Client: The target is a universal stress protein family protein from Actinomycetes, possibly just one domain of it, and the binder is a 78-residue minibinder.

Target sequence: MTIVVGHLATAEGQEALNAAIAEGERTGGEVVVVVSRRDGAVPETEDAELDQLGARFVDAGVTHQIRVVNESVDVADDLVSAALEVDADLLVIGLRRRSPVGKLILGSNAQRILLEAPCPVLAVKPARP

Starting design: QYHRLPINFIFENGKQIPVILQAEGPEKVVEDFVKSRMKAAEKRGLKMTAELNLKPSSKEEERKLKKAKKKVMKLLKQ

Computed backbone of the complex, before any changes:
Amino acid sequence: MTIVVGHLATAEGQEALNAAIAEGERTGGEVVVVVSRRDGAVPETEDAELDQLGARFVDAGVTHQIRVVNESVDVADDLVSAALEVDADLLVIGLRRRSPVGKLILGSNAQRILLEAPCPVLAVKPARP
Amino acid sequence: QYHRLPINFIFENGKQIPVILQAEGPEKVVEDFVKSRMKAAEKRGLKMTAELNLKPSSKEEERKLKKAKKKVMKLLKQ
């Protein structure tokens, strides 16, 4: 089983990452983590962000791959393309809560993924602010 | 308590996107989620419907999910 998820700095992106790790633990599946970067490649020095990301999967005992997309134009396209390339069984995304009254807000990435996904989607609504 | 709410979105061109919505409150969340998907599809000129495979775990949840399902079916004009 192959699970695709983005590594995004947003709260809903982190919830998606947590959910993907949990799915990997539950199923024994491999998690492919997509890191979209608008800038070019990181210099030859160590990339602490990728090291920390990898450590989370190792600590959870979850098989993983990290895919970096440099000079990214569209995060949703990066995720859909990765899901196609690896023949993903699941694409995990986070949903955003706008206010305490619980109205759902879908970011532009989530909106596009939910129309264009090449595979089933796990959409996670964060439990609390 | 989190629920895993299977919703299959079906587009007029025959494309289907199975979604598992994971959330705490099922009744309002399902309605809001489907409304959001309908609006997104409409903006792209796509017609969409949905199939809900909701599995209640209690009588109270069953009541809430039935109510949510009725509201969603009205939105989809089925």

How does the binder sit?

Consultant: Its second strand pairs with a target strand, with binder Pro18, Ile20 and Gln22 making backbone hydrogen bonds to target Val121, Ala123 and Lys125. Its first helix lies across a patch of target leucines, and binder Arg4 forms a salt bridge with target Glu23. The structures and binding effects we discuss are plausible, but all are computed rather than measured.

Client: Take V72G. Binder Val72, in the second helix, has no steady target contact. How would you classify the change?

Consultant: As affinity-reducing in the prediction, so the start remains the working design. Gly72 makes no contact either, though some contacts of the first helix shift. Glycine favors helices poorly, so it may loosen the binder's own fold.

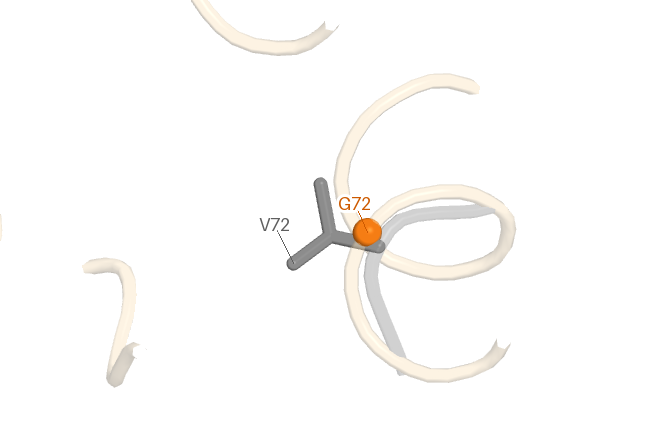
V72G, with the old side chain in gray and the new in orange; target residues, blue in these close-ups, are too distant to appear here. Dashes in these pictures mark polar contacts in a single prediction; a bond that most other predictions lack is treated as absent in the text.

Client: In the second strand, binder Leu21 rests against target Ala123. How does L21I alter the interaction?

Consultant: The predicted interaction is enhanced, and L21I enters the working design. Ile21 only grazes target Leu95 and Ala123, and binder Glu24 loses target Ala127, so the contacts don't explain the gain. Isoleucine's preference for strands may contribute.

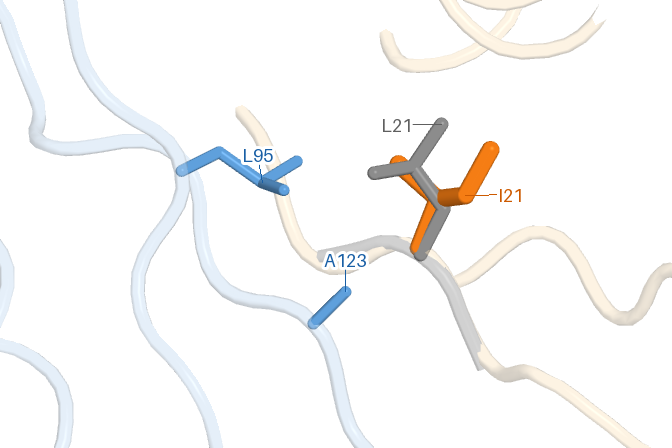
L21I beside target Leu95 and Ala123.

Client: Binder Phe33, in the first helix, lies against target Leu95, Leu104, Leu106, Leu114 and Ala123. Is binding diminished with F33V?

Consultant: Yes, it is predicted to be diminished. Val33 just brushes target Leu95, Leu104 and Leu114, and new contacts from binder Asp32 to target Leu104 don't compensate. Valine is probably too short to fill the hydrophobic patch that the ring covers.

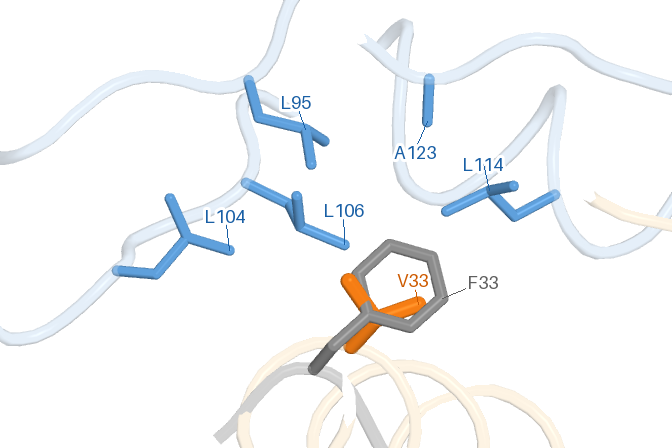
F33V among target Leu95, Leu104, Leu106, Leu114 and Ala123.

Client: Binder Pro18, in the second strand, sits against target Pro120 and hydrogen-bonds through its backbone to target Val121. What consequence does P18S have?

Consultant: Modelled binding becomes much weaker. Ser18 keeps those contacts, but binder Lys15 switches its hydrogen bond from the backbone of target Glu116 to that of Leu115, and binder Ser36 loses target Leu106. Proline's rigid ring may hold the strand in a shape ready for pairing.

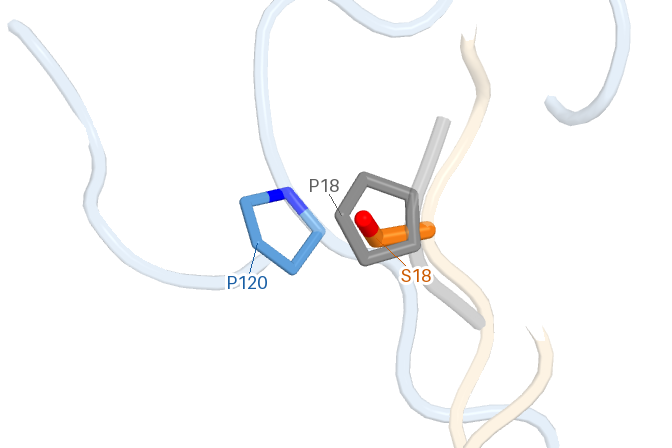
P18S next to target Pro120.

Client: Next along that strand, binder Val19 touches target Leu114. Should V19I be avoided?

Consultant: Yes, predicted binding drops. Ile19 still meets target Leu114, while binder Arg37 loses target Leu106. The space may be snug enough that an extra methyl group nudges its neighbors.

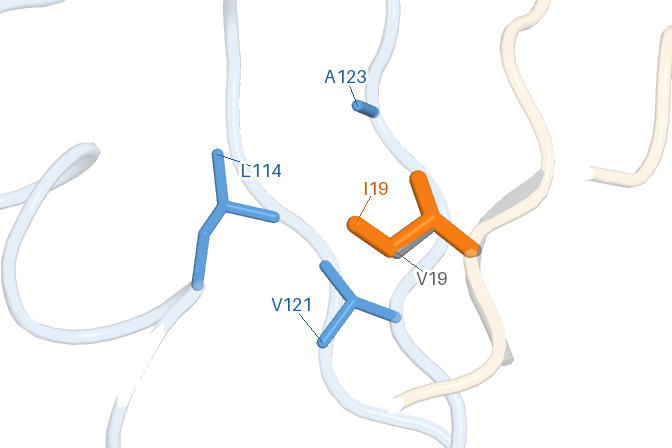
V19I with target Leu114, Val121 and Ala123.

Client: Back to binder Pro18, with its contacts to target Pro120 and Val121. Would you estimate that P18R improves, impairs or maintains binding?

Consultant: It likely impairs binding, though the predicted loss is smaller than with serine. Arg18 retains the contacts, and binder Lys15 makes the same switch. A short and a long replacement both falling behind suggests that the ring itself matters.

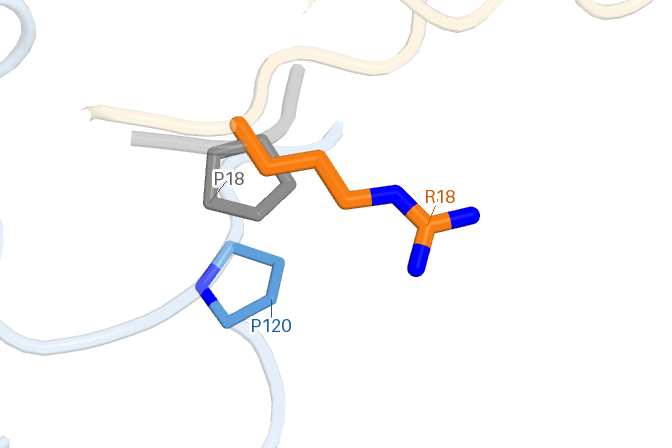
P18R next to target Pro120.

Client: Binder Ile20, mid-strand, lies on target Leu122 and makes backbone hydrogen bonds to target Val121 and Ala123. How would you classify I20V?

Consultant: As affinity-reducing, by prediction. Val20 preserves the pairing and still reaches target Leu122, but the smaller side chain probably buries less of it.

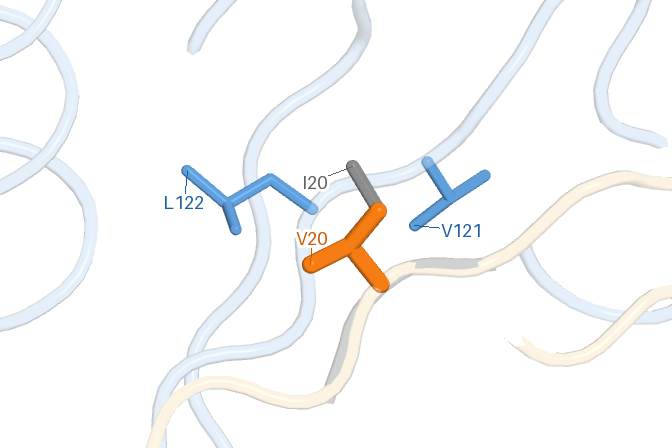
I20V against target Val121 and Leu122.

Client: Binder Arg4, in the first strand, has that salt bridge to target Glu23 and also sits near the like charge of target Arg26. How does R4Y alter the interaction?

Consultant: The predicted interaction is greatly diminished. The binder's placement becomes too uncertain to describe any new contacts. Tyrosine cannot form the salt bridge, and its rigid ring may also fit poorly here.

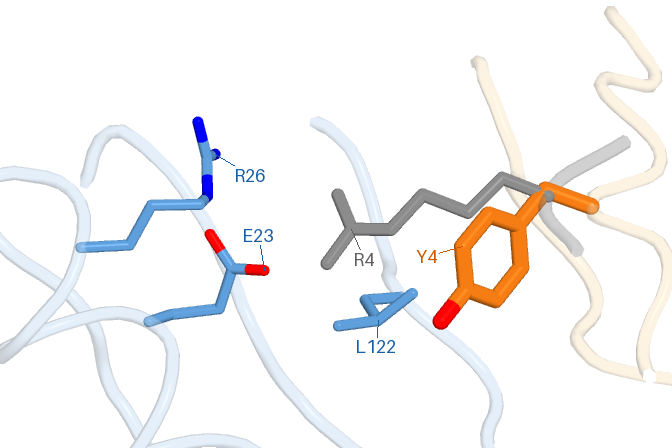
R4Y with target Glu23, Arg26 and Leu122.

Client: Binder Asn53, in the third strand, makes no lasting contact with the target. Is binding diminished with N53K?

Consultant: No, it is predicted to be enhanced, and N53K joins L21I in the working design. Lys53 also stays clear of the target, so contacts offer no explanation. Lysine may simply suit the binder's strand better than asparagine.

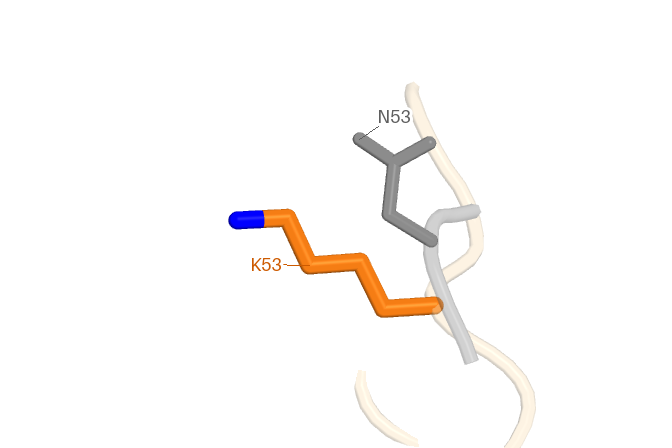
N53K, with no target residue near enough to be drawn.

Client: What consequence does R4Q have, given binder Arg4's bridge to target Glu23 and its closeness to target Arg26?

Consultant: Computed binding becomes weaker. Gln4 makes only glancing contact with target Glu23 and Leu122. A neutral side chain escapes the repulsion from target Arg26, but the lost salt bridge appears to count for more.

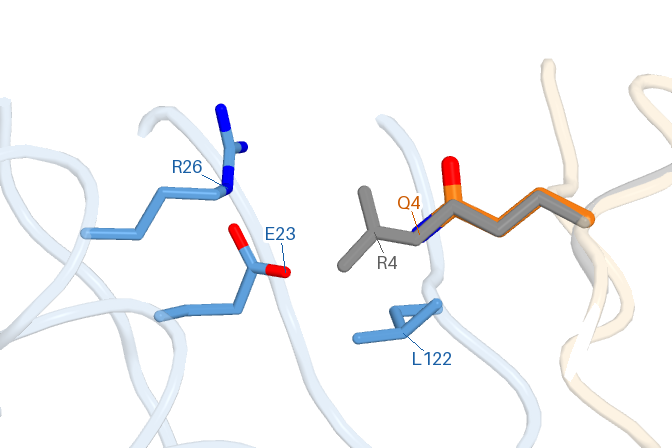
R4Q with target Glu23, Arg26 and Leu122.

Client: Consider I21L+G25R+S36D. Binder Ile21 now only skims target Ala123, binder Gly25 is in a loop with no steady contact, and binder Ser36, in the first helix, touches target Leu106. Should the combination be avoided?

Consultant: No, it boosts predicted binding and becomes the working design, retaining N53K and undoing L21I. Asp36 keeps target Leu106 and adds a hydrogen bond to target Gln111, whose amide is a natural partner for a carboxylate. The restored Leu21 lightly touches target Leu95 and Ala123, and Arg25 has no steady contact. The new bond is a plausible reason, but the changes arrive together, so none can take the credit alone.

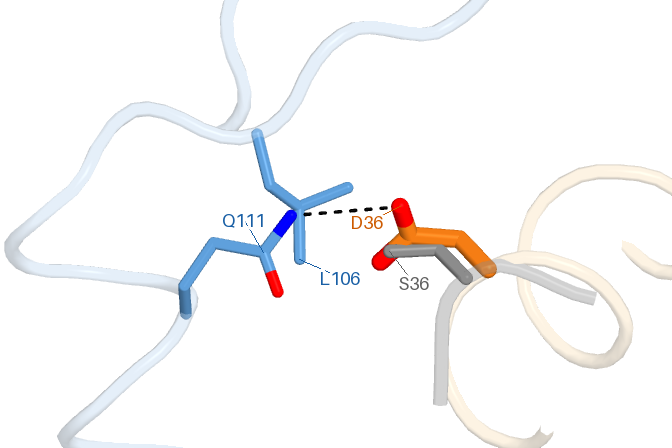
S36D beside target Leu106 and Gln111.

Client: Binder Tyr2, in the opening loop, hydrogen-bonds to the backbone of target Ala127. Does Y2F improve, impair or maintain binding?

Consultant: It likely maintains it; the prediction is about level, and the working design stays as it is. Phe2 gives up the hydrogen bond and rests against target Ala127 instead, so the hydroxyl seems dispensable.

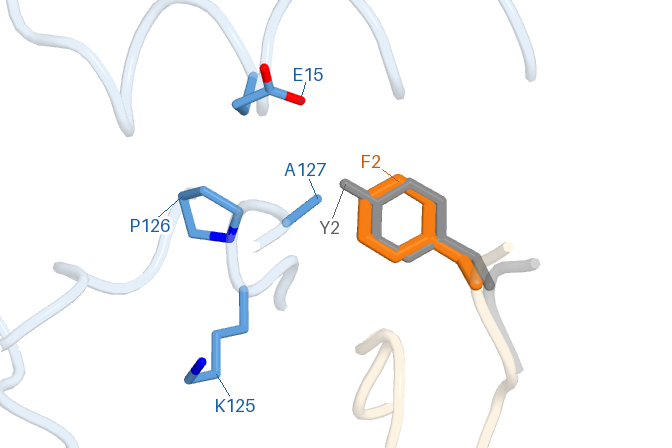
Y2F near target Glu15, Lys125, Pro126 and Ala127.

Client: How would you classify R4K, again replacing the binder arginine that pairs with target Glu23 beside target Arg26?

Consultant: As roughly neutral in the prediction, so Arg4 stays. Lys4 keeps both the salt bridge and the nearby like charge, while binder Tyr2 gains a hydrogen bond to target Glu15. Set beside glutamine and tyrosine, this points to positive charge as what the position needs.

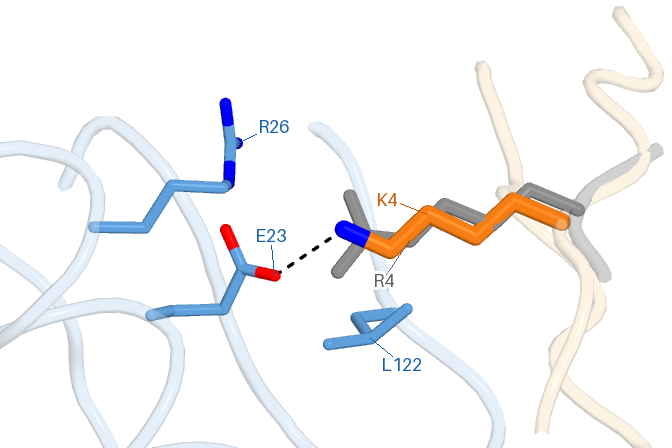
R4K with target Glu23, Arg26 and Leu122.

Client: Binder Ile20 covers target Leu122 and pairs with the backbone of target Val121 and Ala123. How does I20Y alter the interaction?

Consultant: It leaves the predicted strength essentially unaltered and is not carried forward. Tyr20 keeps those contacts and extends to target Leu90. The site seems to have room for more bulk without rewarding it, whereas shrinking to valine has a cost.

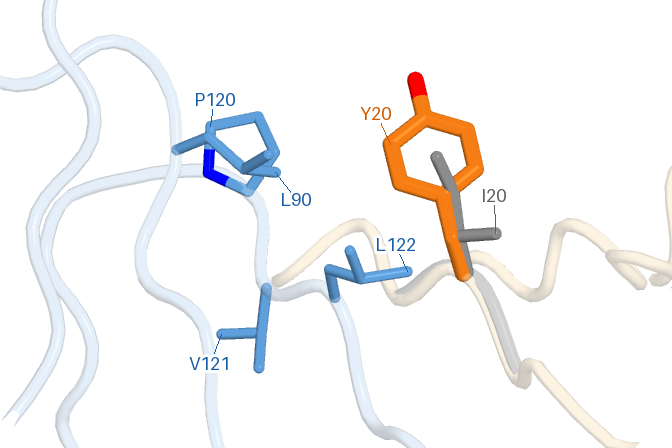
I20Y with target Leu90, Pro120, Val121 and Leu122.

Client: Is binding diminished with V19A, where binder Val19 meets target Leu114?

Consultant: Yes, sharply so in the prediction. Ala19 scarcely reaches target Leu114 and Val121. It probably leaves a gap and supports the strand less well. With isoleucine also falling short, valine looks like the size that fits.

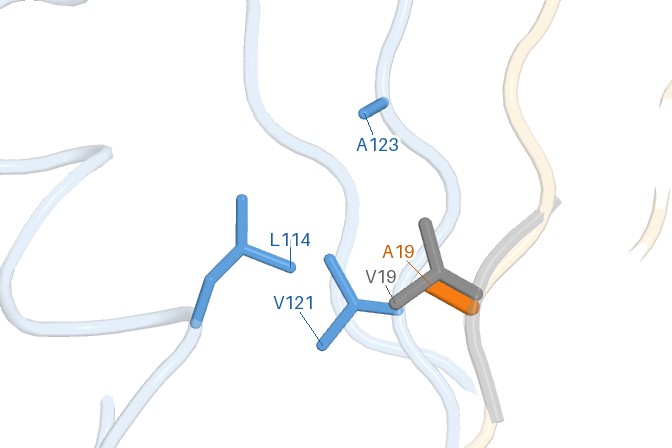
V19A with target Leu114, Val121 and Ala123.

Client: What consequence does Y2E+I17W+P18E have? Binder Tyr2 bonds to the backbone of target Ala127, binder Ile17 in the second strand touches target Leu115, and binder Pro18 meets target Pro120 and Val121.

Consultant: Expected binding becomes much weaker. Glu2 only brushes target Lys125 and Ala127. Trp17 reaches target Leu114 as well as Leu115, but binder Phe11 loses that Leu115 contact, perhaps crowded out. Glu18 keeps the backbone bond and loses target Pro120. Removing the proline is a reasonable suspect, given the serine and arginine designs, but the blame can't be divided here.

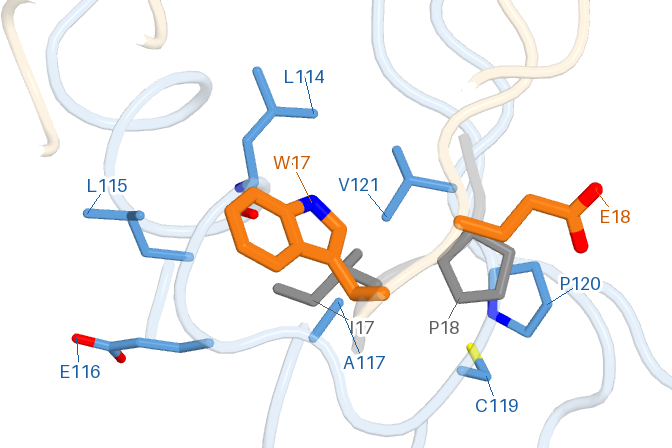
I17W+P18E along target Leu114, Leu115, Glu116, Pro120 and Val121.

Client: Should Y2L be avoided, given binder Tyr2's hydrogen bond to the backbone of target Ala127?

Consultant: Not necessarily; it is predicted to be about neutral, and the working design keeps Tyr2. Like phenylalanine, Leu2 leans on target Ala127 without the bond. Apparently neither the hydroxyl nor the ring is required.

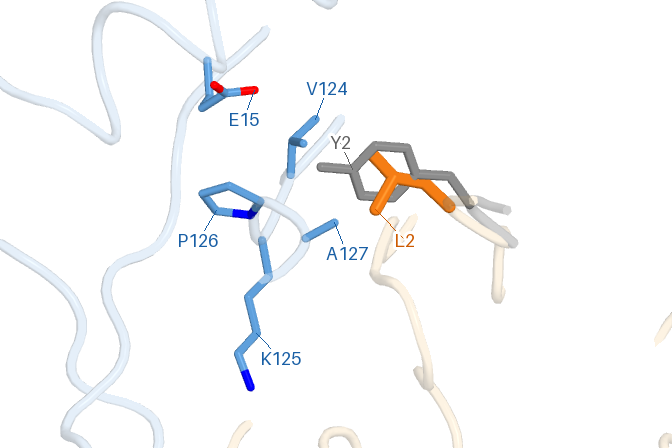
Y2L near target Glu15, Val124, Lys125, Pro126 and Ala127.

Client: Which design is best overall?

Consultant: The one carrying G25R+S36D+N53K relative to the start, with Leu21 back in place. It is predicted to bind far better than the starting design, and its modelled interface is confident.

Final design: QYHRLPINFIFENGKQIPVILQAERPEKVVEDFVKDRMKAAEKRGLKMTAELKLKPSSKEEERKLKKAKKKVMKLLKQ

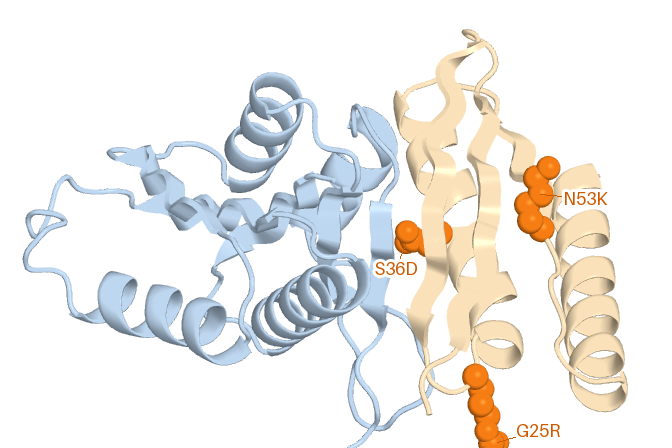
The final complex, with the target in pale blue, the binder in pale orange and the side chains that differ from the start as orange spheres.

Client: So what does this target want from a binder?

Consultant: The predictions favor a strand paired with target Val121, Ala123 and Lys125. On the binder, that strand does best with proline at 18, valine at 19, and isoleucine or the larger tyrosine at 20, over target Leu122. They also favor a large hydrophobic side chain at 33, such as phenylalanine, for the leucine patch, and arginine or lysine at 4, facing target Glu23.

Binder Phe11, Ile17 and Arg44 cover target Leu115, and binder Arg37 meets target Gln111 and Leu114, though none is changed on its own. Aspartate at 36 offers a hydrogen bond to target Gln111, with a benefit seen only in combination. Away from the interface, lysine is favored over asparagine at 53, while position 2, at the edge, accepts tyrosine, phenylalanine or leucine.

The predictions argue against removing the charge at 4, replacing Pro18, resizing Val19, shrinking positions 20 or 33, and putting glycine at 72 in the second helix.